# Minibinder mutations against an Acidobacteriaceae PE domain-containing protein

The target was a PE domain-containing protein from Acidobacteriaceae, possibly a single domain of it.

Target sequence: MSREINITVGSDTAATQLRQDFDELIARVNGDMMFQSIQADDPVSVEAAVTNAERSIDAHLREFTENGALQSLAGEIKQQFRESIEAQAKAAAQYAR

The site spanned several target helices, a short strand and a loop near the N-terminus. The starting binder had 82 residues, with short strands followed by two long helices.

Starting binder: SEISINEKKLYQMINIDFLLILASVAQKKAEKELKELKKELKKNKGGEEEIKKQIKIAEELIEFFKEKKKGLRKKMRRVMAQ

Predicted starting complex, target first:
Amino acid sequence: MSREINITVGSDTAATQLRQDFDELIARVNGDMMFQSIQADDPVSVEAAVTNAERSIDAHLREFTENGALQSLAGEIKQQFRESIEAQAKAAAQYAR
Amino acid sequence: SEISINEKKLYQMINIDFLLILASVAQKKAEKELKELKKELKKNKGGEEEIKKQIKIAEELIEFFKEKKKGLRKKMRRVMAQ
């Protein structure tokens, strides 16, 4: 048997730990741990927010290290989050004008 | 002030969207693994019981993230309505 099952499914214990870690992450994010002043019409401020978000993603994925399930996806998560921050800042800047 | 309220609203939306992205990426990975497990079950008579266990685990993870995303989207709508 040479089948390999990759990252999300291992044992029932690993899956249980992943769910618990995600719920803990929700609680931490609700505390505004990624809070940063963003001037939506200032590209330097938006890039600073993206940089801070990337560091926060790396920090949060370290907290998943016992599971490891999301670490291989960090690049995709960072890219999608950068796009989200940029889009929301653009929308906020257009509203404020 | 209204400017301060709008900045906090933006931060709340960004934080919720981070969790939505994380859940979506995790769900997509579990769905990909589920697809491969179902292929293996069709091809391989050896190890069927273990493959079926792993299928159940993947299905439960997919449902977990779907449910979390529903709650996060509801929270996003409430934040956007502030």

All structures and binding effects here were computed, not measured, and may be mistaken.

## Asp17Ala

With Asp17Ala, the binder was predicted to bind less readily, and the starting design was kept. Asp17, in the binder's first helix, had hydrogen-bonded to target Ser84, whereas alanine only rested against target Phe81. Losing that bond may have been the cost in this pose.

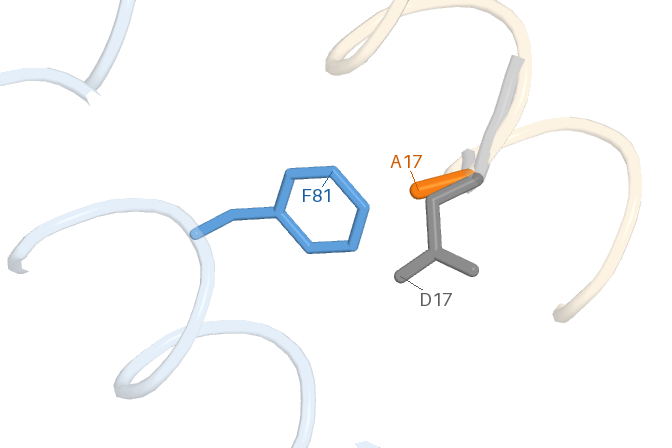
Asp17Ala near target Phe81, with the old binder overlaid on the new pose, the old side chain gray, the new one orange and target residues blue. Here and below, any dashes link polar atoms that lie close in one sampled model; only those that persist from model to model count as bonds in the text.

## Leu61Phe

In our computational screen, Leu61Phe was predicted to weaken binding and was dropped. In the second helix, leucine had lain against target Thr8, Ala15 and Arg19. The ring exchanged Thr8 for Ile7 and Leu18, while binder Phe65 lost target Leu18, suggesting that the added bulk displaced neighboring packing.

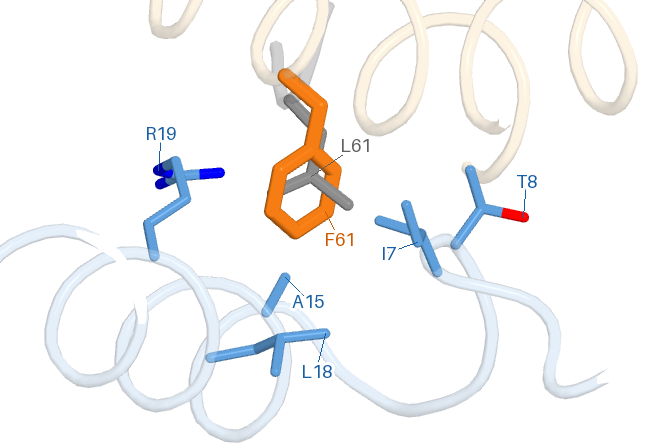
Leu61Phe with target Ile7, Thr8, Ala15, Leu18 and Arg19.

## Leu37Phe and Lys75Glu

For predicted binding, Leu37Phe with Lys75Glu was inconsequential, and neither was kept. Binder position 37, previously without a steady contact, reached target Gly10, while position 75 lost its hydrogen bond to target Asn30. The effects may have been small or may have cancelled.

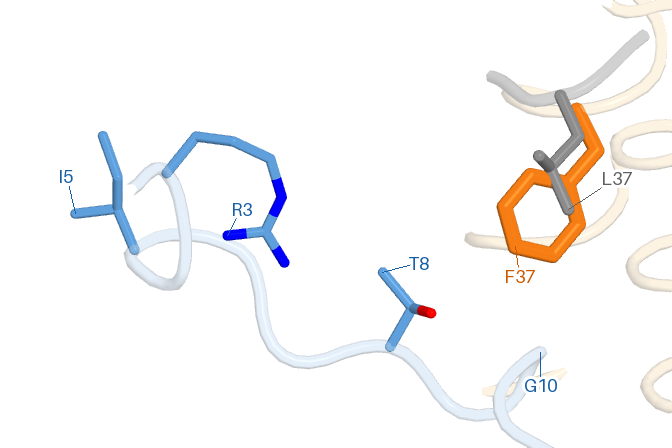
Leu37Phe with target Arg3, Ile5, Thr8 and Gly10.

## Asn15Gln and Gly46Met

The computed outcome of Asn15Gln with Gly46Met was flat against the starting design, which stayed. Either amide at binder position 15 leaned on target Val29, and loop position 46 made no lasting target contact before or after.

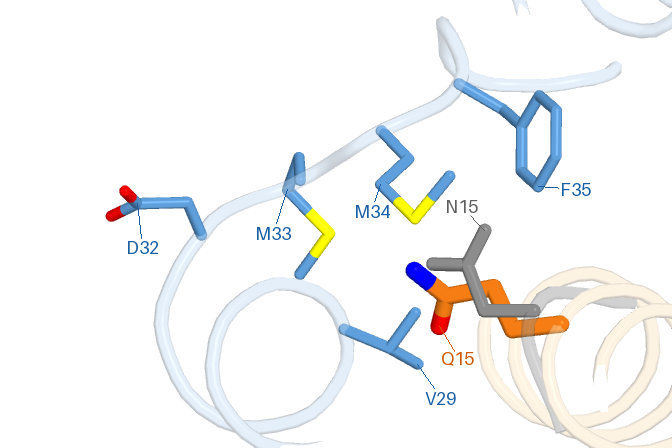
Asn15Gln with target Val29, Asp32, Met33, Met34 and Phe35.

## Asp17Glu, Glu33Phe and Ile57Glu

The Asp17Glu, Glu33Phe and Ile57Glu mutant was predicted to bind less favorably than the starting design and was discarded. Glu17 lost the bond to target Ser84. Phe33 touched target Val9 but could not replace glutamate's hydrogen bonds to the backbone of target Ile7 and Thr8. Glu57 put a negative charge beside target Asp12. Any of these could have contributed.

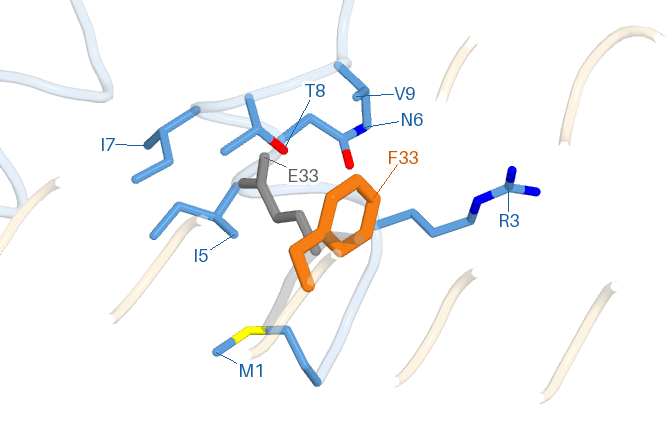
Glu33Phe with the target's N-terminal residues, including Asn6, Ile7, Thr8 and Val9.

## Ile57Ser

Carrying Ile57Ser, the binder was predicted to bind as before, so isoleucine stayed. It had covered target Val9, Ser11 and Asp12, whereas serine merely grazed target Ala15. That second-helix packing apparently mattered little.

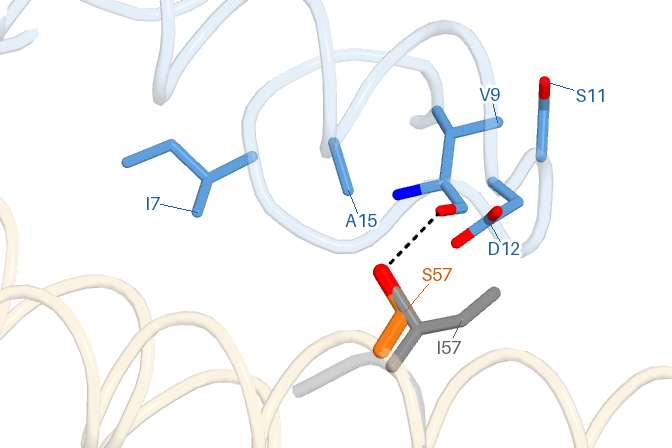
Ile57Ser with target Ile7, Val9, Ser11, Asp12 and Ala15.

## Ile14Val and Ala26Leu

Ile14Val with Ala26Leu was predicted to strengthen binding, and this mutant became the best design so far. The smaller Val14 kept target Phe81 and Gln88 and added Phe35 and Ile85, perhaps seating the start of the first helix more snugly. Binder position 26 went from brushing target Thr8 to brushing Leu18. Neither mutation was tested alone.

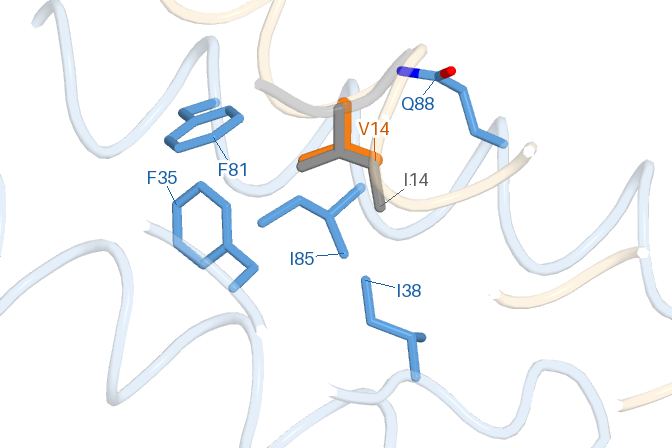
Ile14Val with target Phe35, Ile38, Phe81, Ile85 and Gln88.

## Glu7Leu, Leu26Phe and Phe65Tyr

For modelled binding, Glu7Leu, Leu26Phe and Phe65Tyr together were very harmful, and all were rejected. Binder position 7 moved from target Gln39 to Ile38, Phe26 reached target Leu70, and Tyr65 kept target Phe22 but lost Leu18. The first helix also lost contacts with target Leu25, Met34 and Glu76. A bulkier ring and an added hydroxyl may have suited this hydrophobic patch poorly.

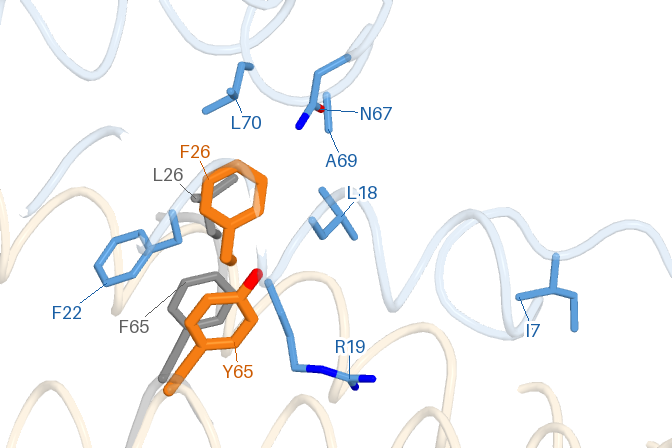
Leu26Phe and Phe65Tyr with nearby target residues, including Leu18, Phe22 and Leu70.

## Asn15Gln

Computed against the best design so far, Asn15Gln alone was negative for binding and was not adopted. Binder Asn15 now touched both Val29 and Phe35 of the target, and the longer glutamine kept only Val29. This could explain why the same mutation seemed harmless alongside Gly46Met, when there was no Phe35 contact to lose.

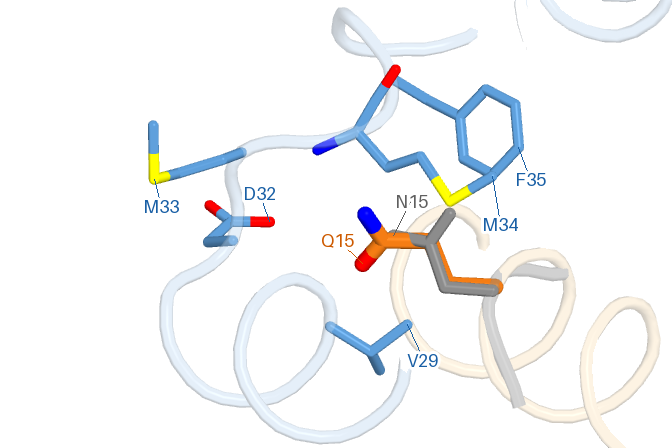
Asn15Gln with target Val29, Asp32, Met33, Met34 and Phe35.

## Glu7Asp, Phe18Asp and Ala23Arg

In simulations, the Glu7Asp, Phe18Asp and Ala23Arg mutant was predicted to bind far less favorably than the best design so far and was dropped. No reliable pose emerged, so its contacts were unknown. Binder Glu7 had touched target Gln39, Phe18 had nestled among target Met34, Ile57 and Phe81, and Ala23 had faced target Phe22. Placing charges against these last two nonpolar surfaces was a plausible cause.

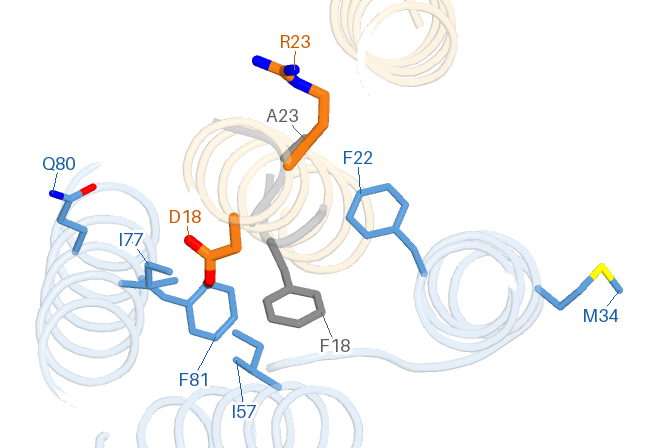
Phe18Asp and Ala23Arg with nearby target residues, including Phe22, Met34, Ile57 and Phe81, in an uncertain pose.

## Val25Pro

With Val25Pro, the binder was expected to bind less readily, and valine was retained. Valine had contacted target Leu73, Glu76 and Ile77, while proline reached only Leu73. Proline also lacks the backbone amide hydrogen that a helix needs, so it may have distorted the binder's first helix.

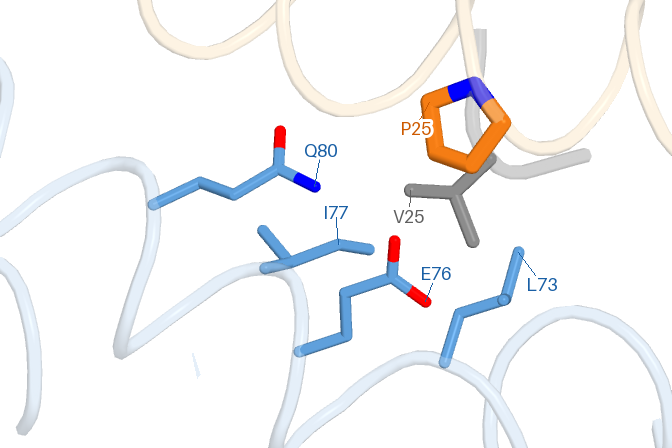
Val25Pro with target Leu73, Glu76, Ile77 and Gln80.

## Gln12Ile

Our screen predicted that Gln12Ile would strengthen binding, making it the best design so far. Gln12, on the binder's second strand, had no stable target contact. Isoleucine lay against target Gln36, Ile38 and Ile85 and paired its backbone with Gln36. The pose shifted, and binder Lys8 formed a backbone bond with target Ala40, although it sat near the like-charged target Arg97. Binder Asp17 lost its bond to target Ser84.

Isoleucine is hydrophobic and favors strands, so it probably helped the binder pair with the target's strand while covering the nonpolar surface beside it.

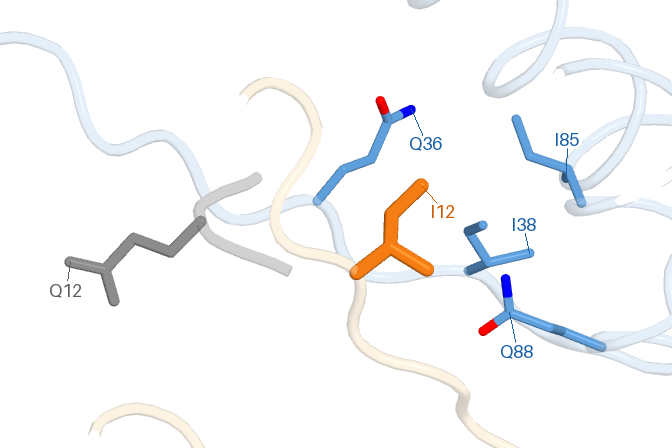
Gln12Ile with target Gln36, Ile38, Ile85 and Gln88, the old binder overlaid on the new pose.

## Tyr11Ile, Val14Ala and Ile16Val

For predicted binding, Tyr11Ile, Val14Ala and Ile16Val were jointly harmful and were not kept. Ile11 added target Met33 and Phe35 to the Ser37 contact. However, Ala14 traded target Phe81 for Phe35 and lost its backbone bond to target Met34, and Val16 let go of target Met33. The backbone bond between binder Lys8 and target Ala40 also disappeared, suggesting looser strand pairing.

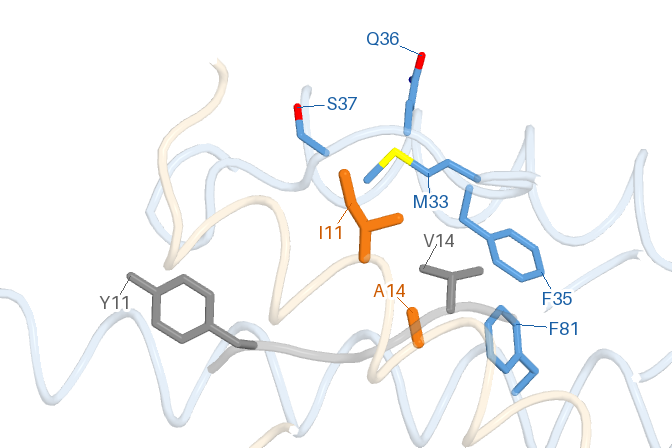
Val14Ala and Tyr11Ile with target Met33, Phe35, Gln36, Ser37 and Phe81, the old binder overlaid on the new pose.

## Lys8Gly, Leu10Ile and Asp17Thr

The computed outcome of Lys8Gly, Leu10Ile and Asp17Thr was positive, giving a new best design so far. Gly8 kept the backbone bond to target Ala40, added one to Gln39 and removed the positive charge near target Arg97. Ile10 preserved leucine's contacts with target Ile38, Gln88 and Ala89.

Thr17, like the aspartate before it, touched target Phe81, and with the Ser84 bond already gone there was probably little to lose. Reduced repulsion and better strand pairing may have helped, but no mutation was isolated.

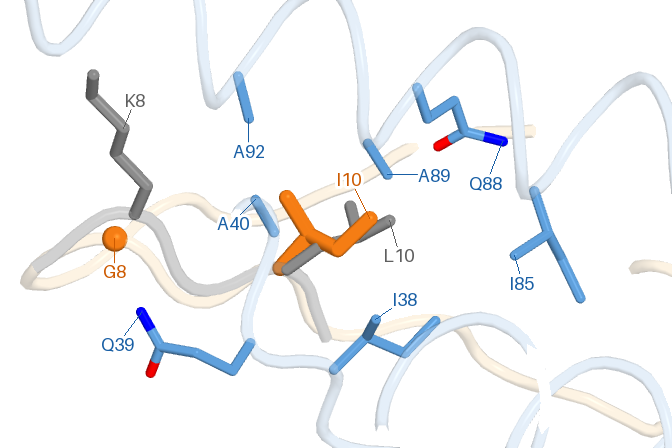
Leu10Ile and Lys8Gly with nearby target residues, including Ile38, Gln39, Ala40, Gln88 and Ala89.

## Glu33Arg and Gln54Lys

In simulations, the Glu33Arg and Gln54Lys mutant was predicted to bind about as favorably as the best design so far, which was retained. Arg33 replaced glutamate's bond to the backbone of target Ile7 with one to target Asn6, so this loop appeared to accept either charge. Binder position 54 only skimmed target Val9 and Gly10 in both forms.

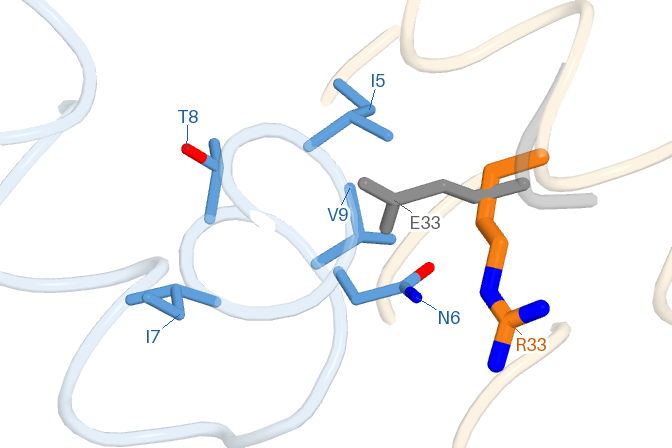
Glu33Arg with target Ile5, Asn6, Ile7, Thr8 and Val9.

## Met13His, Val25Ile and Gln54Lys

Given Met13His, Val25Ile and Gln54Lys, the binder was predicted to bind as before, and none was adopted. His13 kept methionine's contact with target Phe35, Ile25 added target Ile77 and Gln80, and Lys54 settled against target Gly10. Binder Glu33 lost its bond to target Ile7. The extra packing brought no clear net benefit.

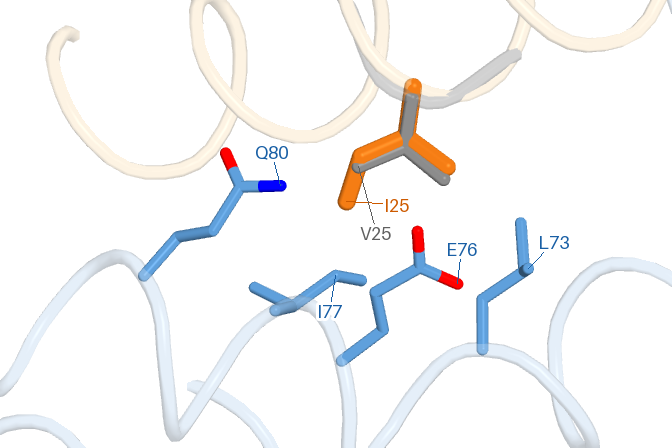
Val25Ile with target Leu73, Glu76, Ile77 and Gln80.

## The final design

The best design overall carried Lys8Gly, Leu10Ile, Gln12Ile, Ile14Val, Asp17Thr and Ala26Leu. It was predicted to bind far better than the starting design, with a confidently modelled interface.

Final binder: SEISINEGKIYIMVNITFLLILASVLQKKAEKELKELKKELKKNKGGEEEIKKQIKIAEELIEFFKEKKKGLRKKMRRVMAQ

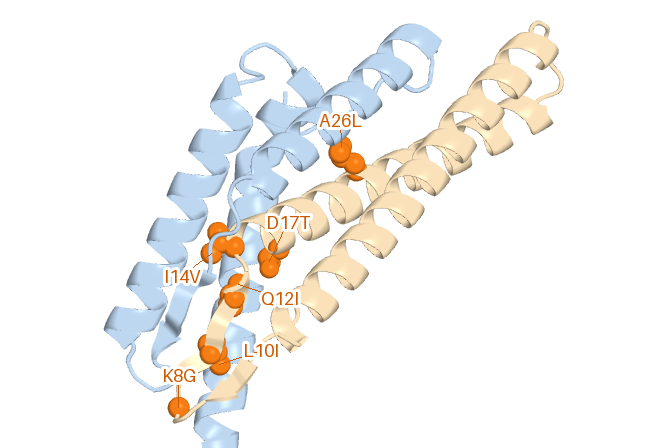
The final complex, with the target pale blue, the binder pale orange and side chains that differ from the start shown as orange spheres.

## What the predictions favor against this target

The predictions favored backbone pairing of binder positions 8, 10, 12 and 14 with target Ala40, Ile38, Gln36 and Met34, respectively. Branched hydrophobic side chains suited 10, 12 and 14, with Ile12 the best-isolated gain. Glycine suited position 8, and asparagine suited 15, where it ultimately hydrogen-bonded to target Ser56, His60 and the Asp32 backbone.

The helices supplied a nonpolar face. Binder Phe18, Ile21, Leu22 and Val25 covered target Ile57, Leu73, Ile77 and Phe81, while binder Leu19, Ala23, Leu26, Leu61, Phe64 and Phe65 lined the surface around target Leu18, Arg19 and Phe22. At the rim, binder Lys29 and Lys68 formed salt bridges with target Glu76 and Asp23. Position 33 accepted either charge, and 54 and 57 tolerated lysine and serine, respectively.

The predictions argued against proline at 25, phenylalanine at 61, glutamine at 15 once it faced target Phe35, and alanine at 17 in the starting pose. On the weaker evidence of combined mutations, they also disfavored charges at 18 and 23, an acid beside target Asp12, added bulk at 26 and 65, and trimming 14 to alanine.